# Mutating a nanobody against cytidine deaminase

Target, cytidine deaminase: MAETEPAETASDEELLELARAARTGAYAPYSSFRVGAALGTADGRVFTGANVENASMPAGVCAERVAVPQAIMAGATELMVIAVAGDGDGPCLPCGICRQVLYEFSPALRVLATGVSGATAEFVLEHDLLPNAFGPADLR

Starting nanobody, numbered sequentially rather than by an antibody scheme: EVKLVESGGGLVQPGGSLRLSCAASGSSFIINVMGWYRQTPGKQRDLVADIAIGGGTDYGDSVKGRFTISRDNTKNTVYLQMNSLKPEDTAVYYCYGLRSGPGQYWGQGTQVTVSS

In silico complex, binder last:
Amino acid sequence: MAETEPAETASDEELLELARAARTGAYAPYSSFRVGAALGTADGRVFTGANVENASMPAGVCAERVAVPQAIMAGATELMVIAVAGDGDGPCLPCGICRQVLYEFSPALRVLATGVSGATAEFVLEHDLLPNAFGPADLR
Amino acid sequence: EVKLVESGGGLVQPGGSLRLSCAASGSSFIINVMGWYRQTPGKQRDLVADIAIGGGTDYGDSVKGRFTISRDNTKNTVYLQMNSLKPEDTAVYYCYGLRSGPGQYWGQGTQVTVSS
Repeated sequence: MAETEPAETASDEELLELARAARTGAYAPYSSFRVGAALGTADGRVFTGANVENASMPAGVCAERVAVPQAIMAGATELMVIAVAGDGDGPCLPCGICRQVLYEFSPALRVLATGVSGATAEFVLEHDLLPNAFGPADLR
Repeated sequence: EVKLVESGGGLVQPGGSLRLSCAASGSSFIINVMGWYRQTPGKQRDLVADIAIGGGTDYGDSVKGRFTISRDNTKNTVYLQMNSLKPEDTAVYYCYGLRSGPGQYWGQGTQVTVSS
């Protein structure tokens, strides 16, 4: 009986580079600040996004908010880790809206942040980025 | 099954030019981001250049102004025009592709050698 190997999960280093690669696809004519994201899910898939700005700035979409809906619509709902790569020198942290979007699906999500210098930082969403958050349990 | 096939590498004198090509086969879809990394023995892979489906580009600092990346989306192919080549450009050049969902694809690499 042949044994099937499990799908290989992307390493943290691979996710960071995927986020950097996704950044190339950004549409950021107003700020000139590009962000890419690579979201790893429990089934081993990686969903990518880049920010898409709008002349009406509230209509803009962050890289994370491009990546998350793709994963959800594909049925990959267990979000394990997200890498975020910005055009700044140091680690690019998710904005507050993106922290809440991520929290909806994975309070324990690992967040890897990097920039053009290659310096990286790691966070756990509910402990480091959005402590004491409002979430689905609060609406019962 | 997606395969990335590089061509155009070789030996060239300093100051010369080469044009690399990389075609994606086995895919009915256009790959979101395509480009090249390069690697010398004992060192990390460095970004050379990549280009998104919509035309956005990124370049490594050491090649800006000398290399130009382009793509033909109808052929799912990316091209790297390398001008003013220096001995420091000697490396294995790997084609790279990124598609959301499946993730990343890598070519087998093509050797570029710049030597007098």

None of these binders has been made or assayed; the structures and binding effects are all predictions.

Step 1. Q104I, in CDR3, is predicted to leave binding about the same. Gln104 packs against the target's helical Leu18, and isoleucine does likewise. Trading the polar amide for a branched hydrocarbon reaches no new partner, and the starting sequence remains the working design.

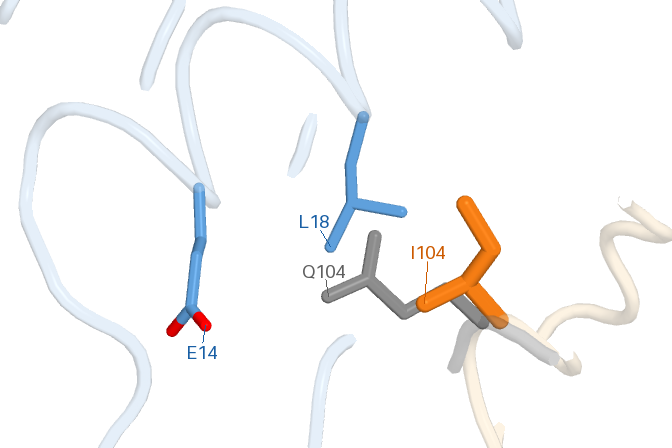
Q104I beside target Glu14 and Leu18, with the old side chain in gray, the new one in orange and target residues in blue. In every panel, a dashed line is a polar contact in that particular model; the description keeps to bonds found in a majority of the models.

Step 2. G54N, in CDR2, is predicted to strengthen binding. Gly54 has no lasting contact with the target, whereas asparagine hydrogen-bonds to the backbone of target Gly25. A short amide suits an exposed stretch of main chain, and this added bond probably explains the gain. Asn54 enters the working design.

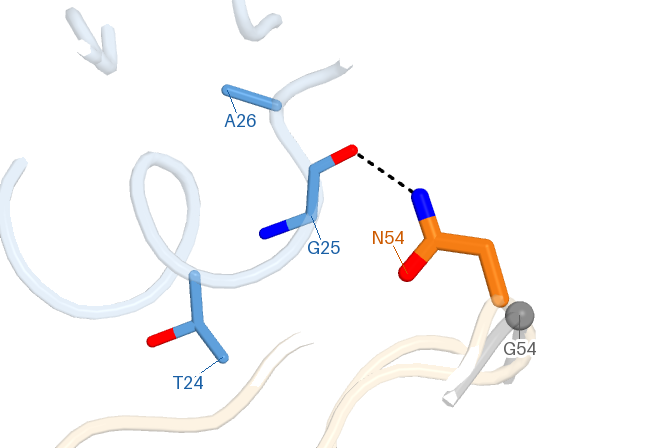
G54N with target Thr24, Gly25 and Ala26.

Step 3. A52Y, also in CDR2, greatly weakens predicted binding. Ala52 rests against target Thr24, but the tyrosine variant has no reliable bound arrangement, so its contacts cannot be read. A space that fits a methyl group may simply be too tight for an aromatic ring. Ala52 stays.

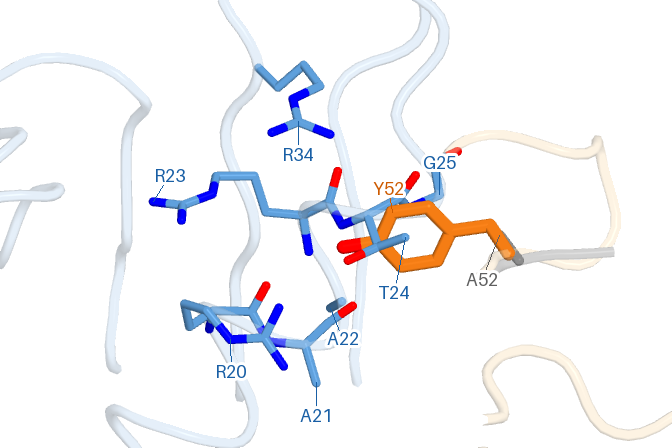
A52Y laid onto the earlier design's pose, with target Arg20 through Gly25 and Arg34.

Step 4. With Q104W, binding is predicted to strengthen. Tryptophan keeps the glutamine's contact with target Leu18 and also packs against Glu17. Since isoleucine made no difference here, the benefit seems to come from the broad indole ring covering more of the helix, rather than from hydrophobicity alone. Trp104 is carried forward alongside Asn54.

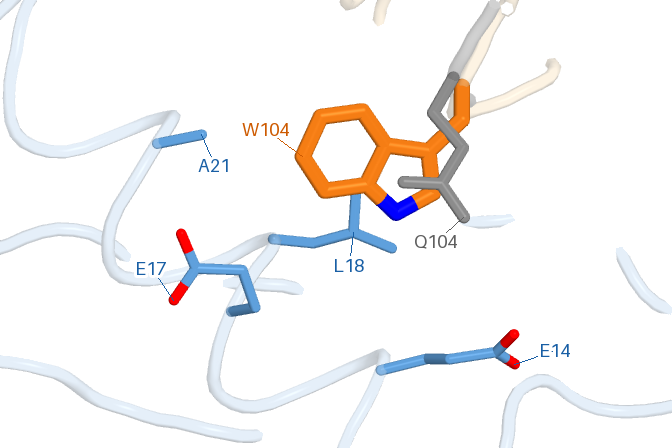
Q104W with target Glu14, Glu17, Leu18 and Ala21.

Step 5. G101K, in CDR3, is predicted to weaken binding sharply. Gly101 forms a main-chain hydrogen bond with Val46, on a strand of the target. Lysine loses that bond and lies against target Arg45, a residue of like charge. The binder's Leu98 and Ser100 also lose their contacts with target Thr48, although its Asp58 gains a salt bridge to target Arg34. The loop may need glycine's flexibility to sit close to the strand, and the mutation is dropped.

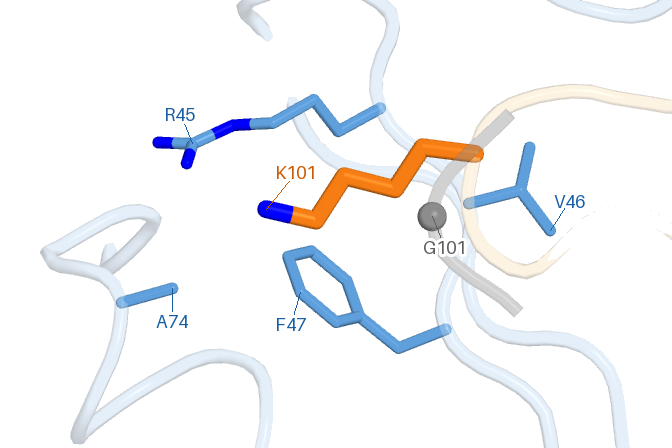
G101K with the old binder laid onto the new pose, showing target Arg45, Val46, Phe47 and Ala74.

Step 6. D58Y, in CDR2, brings a large loss of predicted binding. Asp58 forms a salt bridge with target Arg20, while the neutral tyrosine only grazes target Arg23, Thr24, Arg34 and Val116. The binder's framework suffers too: Tyr37 loses its hydrogen bonds to target Glu17 and Arg20, and Leu47 no longer packs on that arginine. The carboxylate likely holds Arg20 in place for these neighbours, so the working design keeps it.

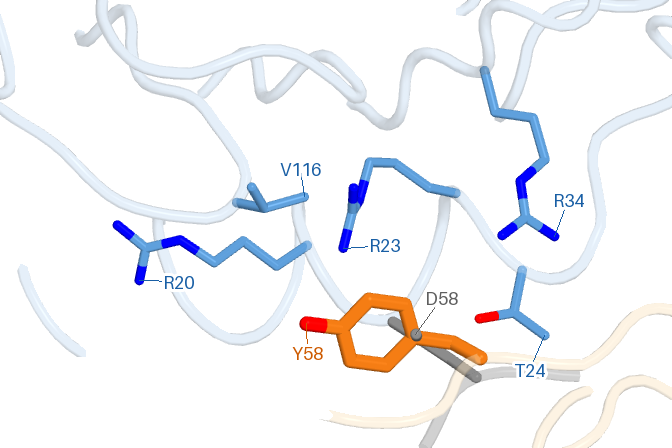
D58Y with target Arg20, Arg23, Thr24, Arg34 and Val116.

Step 7. Y96F, at the base of CDR3, is predicted to strengthen binding. Tyr96 hydrogen-bonds to target Arg20 and packs on Ala21. Phenylalanine gives up the bond but packs on both Leu18 and Ala21, a nonpolar patch suited to a plain ring. Further along the loop, Ser100 exchanges its earlier contacts with target Thr48 and Gln70 for a backbone-to-backbone bond with Thr48, and Pro102 settles against target Arg45 and Phe47. The gain could come from the ring, the reseated loop or both. Phe96 joins the working design.

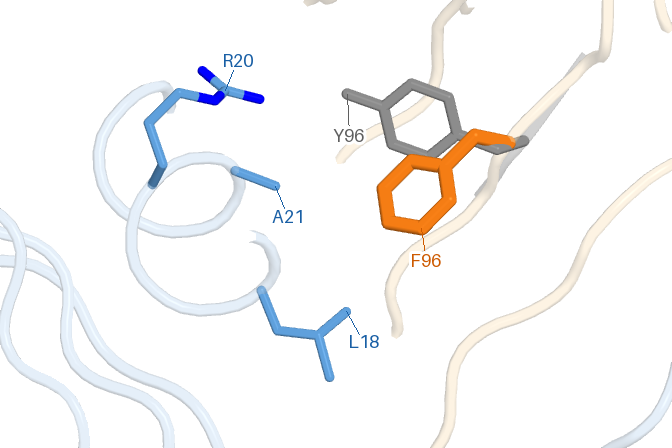
Y96F with target Leu18, Arg20 and Ala21.

Step 8. V33I, in CDR1, is predicted to weaken binding. Val33 lightly brushes target Ala21 and Thr24, and isoleucine adds only a faint touch on Gly25. Meanwhile the binder's Ser100 reverts to its earlier contacts, and Pro102 leaves target Arg45 and Phe47. The extra carbon may unsettle CDR3 without adding useful packing. Valine is retained.

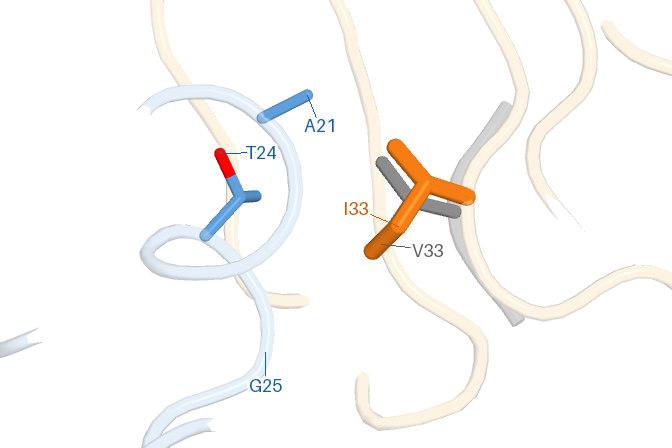
V33I with target Ala21, Thr24 and Gly25.

Step 9. Predicted binding is essentially unchanged by N54H. Histidine makes the same hydrogen bond as asparagine to the backbone of target Gly25 and also packs against that residue. The bond appears to be what matters, and either polar side chain can supply it. The working design keeps Asn54.

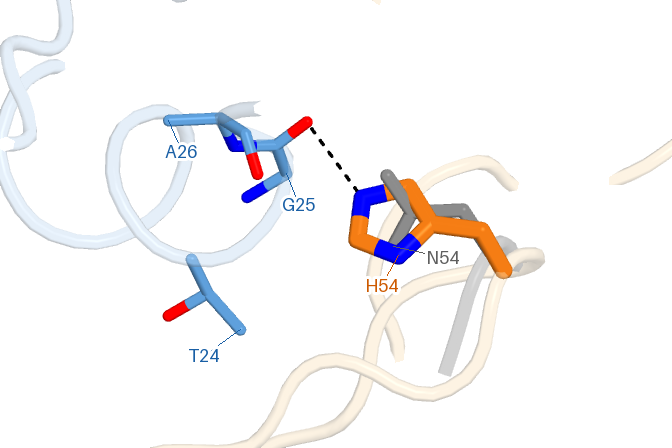
N54H with target Thr24, Gly25 and Ala26.

Step 10. P102V, in CDR3, has little effect on predicted binding. Proline packs on target Arg45 and Phe47, whereas valine, which has the backbone NH that proline lacks, forms a main-chain hydrogen bond with Val46. The binder's Leu98 gains contact with target Leu18 as Phe96 loses both Leu18 and Ala21, and Ser100 returns to its earlier hydrogen bonds. These exchanges seem to cancel out, and Pro102 stays.

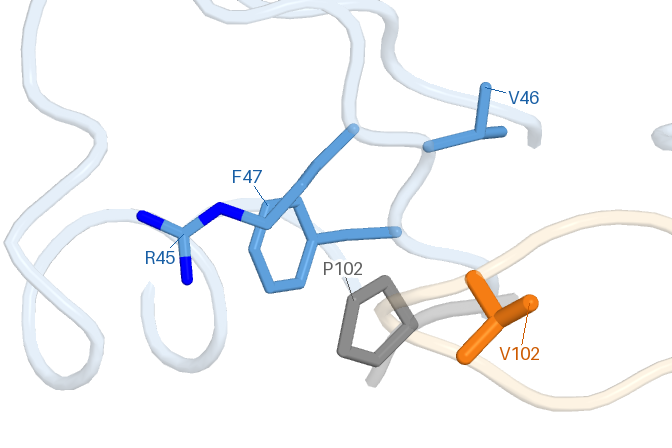
P102V with target Arg45, Val46 and Phe47.

Step 11. W104K is predicted to weaken binding severely. In the working design as it now stands, Trp104 packs against target Glu8, Ala10, Leu18 and Val46, spanning loop, helix and strand. Lysine keeps only Leu18 of these and adds a salt bridge to Glu14. The binder shifts on the target, its Thr57 losing a backbone bond to target Arg34 and its Pro102 coming off Arg45. An exposed ion pair is apparently a poor substitute for the ring's broad packing, so tryptophan remains.

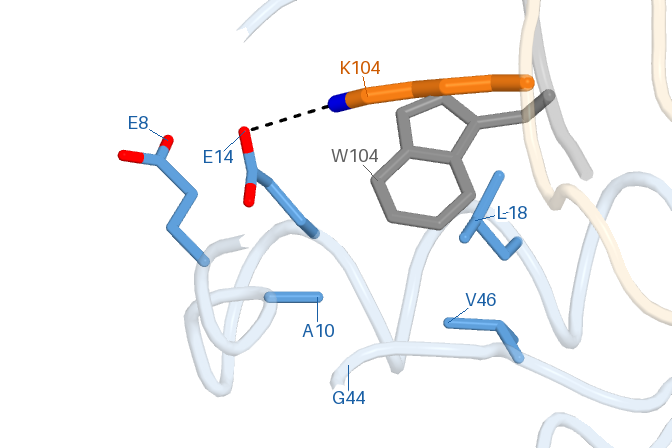
W104K with target Glu8, Ala10, Glu14, Leu18, Gly44 and Val46.

Step 12. G56Y, in CDR2, is predicted to make binding much weaker. Gly56 scarcely meets target Thr24, while tyrosine packs on Ala26 and Tyr27. However, the binder's adjacent Thr57 loses its backbone bond to target Arg34, and Asp58 loses the salt bridge it now makes with Arg23. The ring probably distorts the loop at a cost greater than its packing repays. The mutation is discarded.

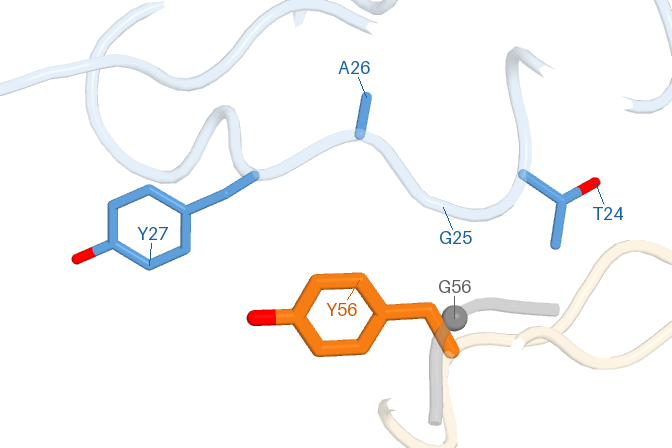
G56Y with target Thr24, Gly25, Ala26 and Tyr27.

Step 13. Y105F, at the end of CDR3, leaves predicted binding roughly where it was. Tyr105 packs on Thr4 and Pro6 in the target's N-terminal tail, whereas phenylalanine has no persistent target contact. The backbone of binder Gly101 picks up a hydrogen bond to target Gln70. Either this compensates or the tail contacts contribute little. Tyr105 is kept.

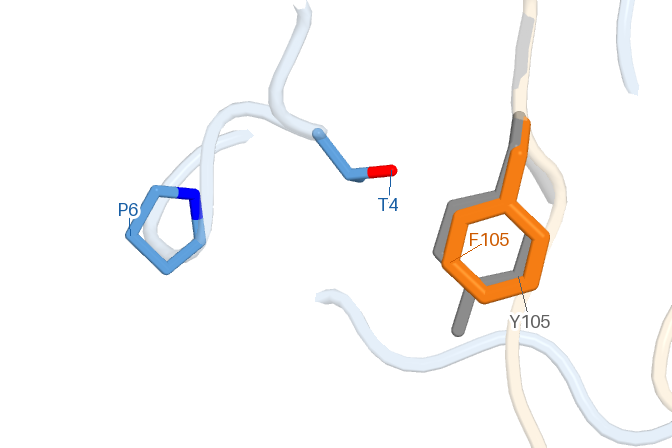
Y105F with target Thr4 and Pro6.

Step 14. For W104I, the prediction is a steep fall in binding. Isoleucine retains target Leu18 but gives up the tryptophan's packing on Glu8, Ala10 and Val46. The binder shifts again, with its Phe96 leaving target Leu18 and its Pro102 leaving Arg45. Isoleucine matched glutamine in step 1, but it is now compared with tryptophan and seems too small to cover the same surface. Trp104 stays.

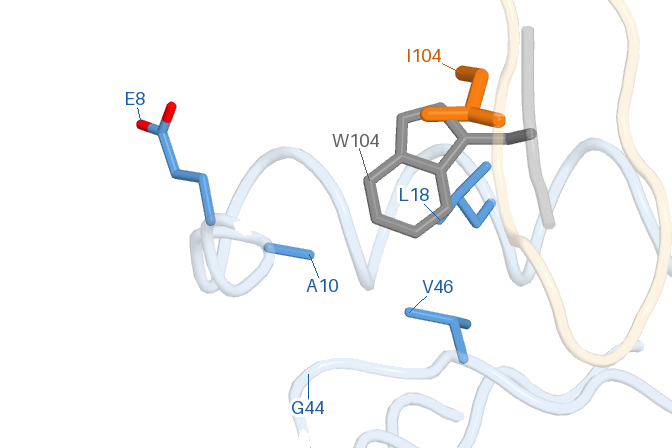
W104I with target Glu8, Ala10, Leu18, Gly44 and Val46.

Step 15. G103H, in CDR3, is predicted to weaken binding substantially. Glycine has marginal contact with target Val46, and histidine has equally marginal contact with Glu5. Elsewhere, the binder's Tyr37 loses its hold on target Glu17 and Arg20. The local contacts do not explain this, though a change in loop shape could. The working design retains Gly103.

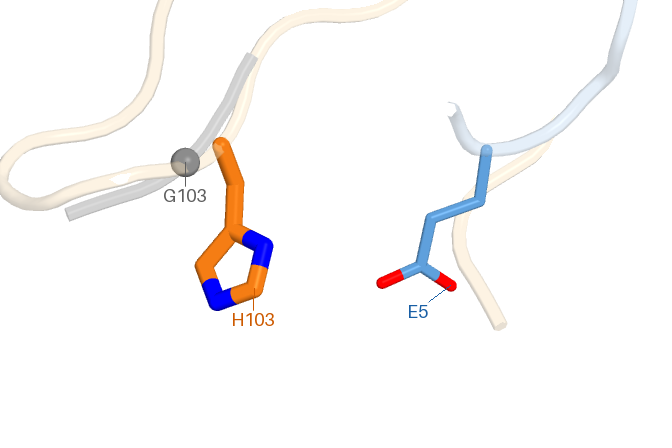
G103H with target Glu5.

Step 16. V33P causes a major drop in predicted binding. Val33 only skims target Ala21 and Thr24, yet with proline no dependable complex emerges. Proline restricts the backbone and removes its NH, which may disturb the strand leading out of CDR1. Together with the isoleucine result, this suggests that Val33 mainly supports the binder's own shape, and it is left in place.

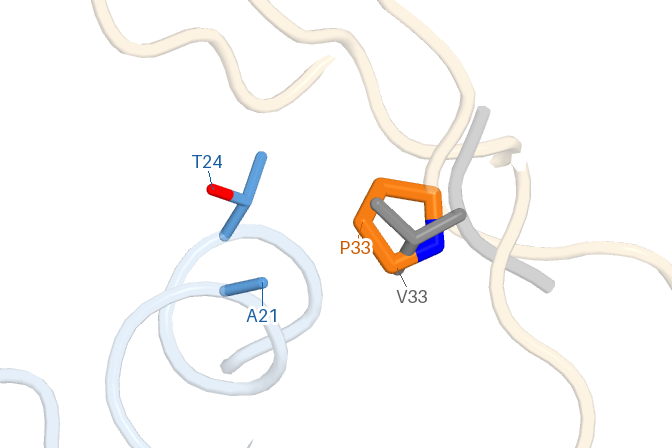
V33P with target Ala21 and Thr24.

Step 17. Y105V is predicted to weaken binding considerably. Valine loses the tyrosine's packing on target Thr4 and Pro6, but so did phenylalanine, without penalty. This time the binder's Phe96 also comes off target Leu18 and Ala21, and Ser100 loses its main-chain pairing with Thr48, while Trp104 gains contact with Ala21. An aromatic ring at position 105 may therefore help to hold CDR3 in shape. The mutation is not adopted.

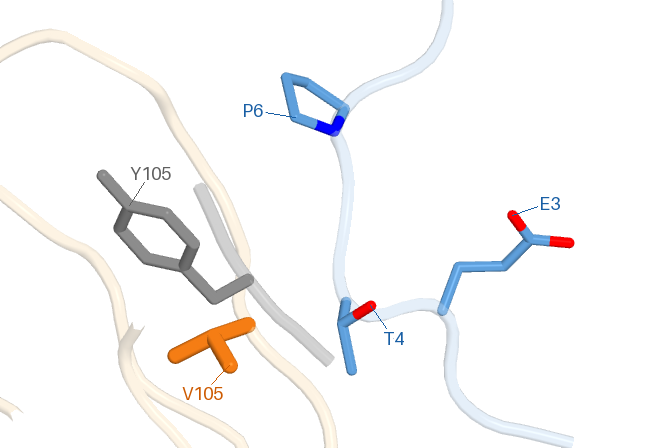
Y105V with target Glu3, Thr4 and Pro6.

The best design overall carries G54N, Y96F and Q104W. It is predicted to bind far more strongly than the starting nanobody, with a confidently modelled interface.

Final sequence: EVKLVESGGGLVQPGGSLRLSCAASGSSFIINVMGWYRQTPGKQRDLVADIAINGGTDYGDSVKGRFTISRDNTKNTVYLQMNSLKPEDTAVYYCFGLRSGPGWYWGQGTQVTVSS

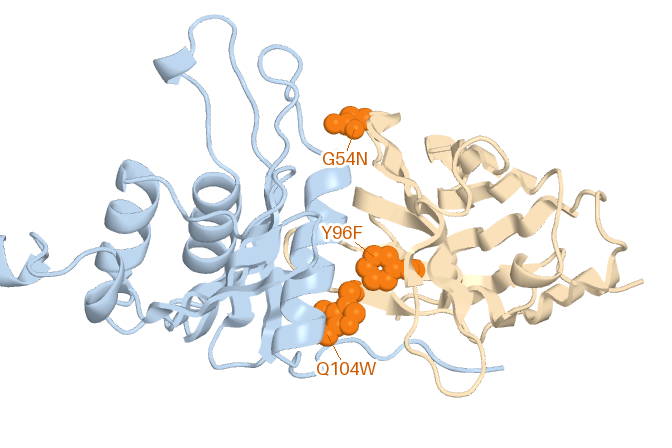
The final complex, with the target in pale blue, the binder in pale orange and the side chains that differ from the start as orange spheres.

The predictions favor a binder that grips the target's helix from Glu17 to Gly25 while laying CDR3 along the strand from Arg45 to Thr48. The nonpolar patch around target Leu18 and Ala21 suits aromatic rings, with phenylalanine preferred to tyrosine at binder position 96 and tryptophan preferred to glutamine, isoleucine or lysine at 104. Target Arg20 and Arg23 call for an acidic partner at binder position 58, and the backbone of target Gly25 for a hydrogen-bonding side chain, asparagine or histidine, at 54. The binder's Tyr37, Leu47, Asp50, Leu98 and Ser100 also carry the modelled interface, though none was varied.

Elsewhere in the binder, the predictions favor keeping a small residue at 52, valine at 33, an aromatic ring at 105, and glycine at 56, 101 and 103, while position 102 accepts proline or valine. They argue against putting bulky side chains at the small positions, or accepting a new local contact that costs the neighbouring residues their hydrogen bonds and salt bridges.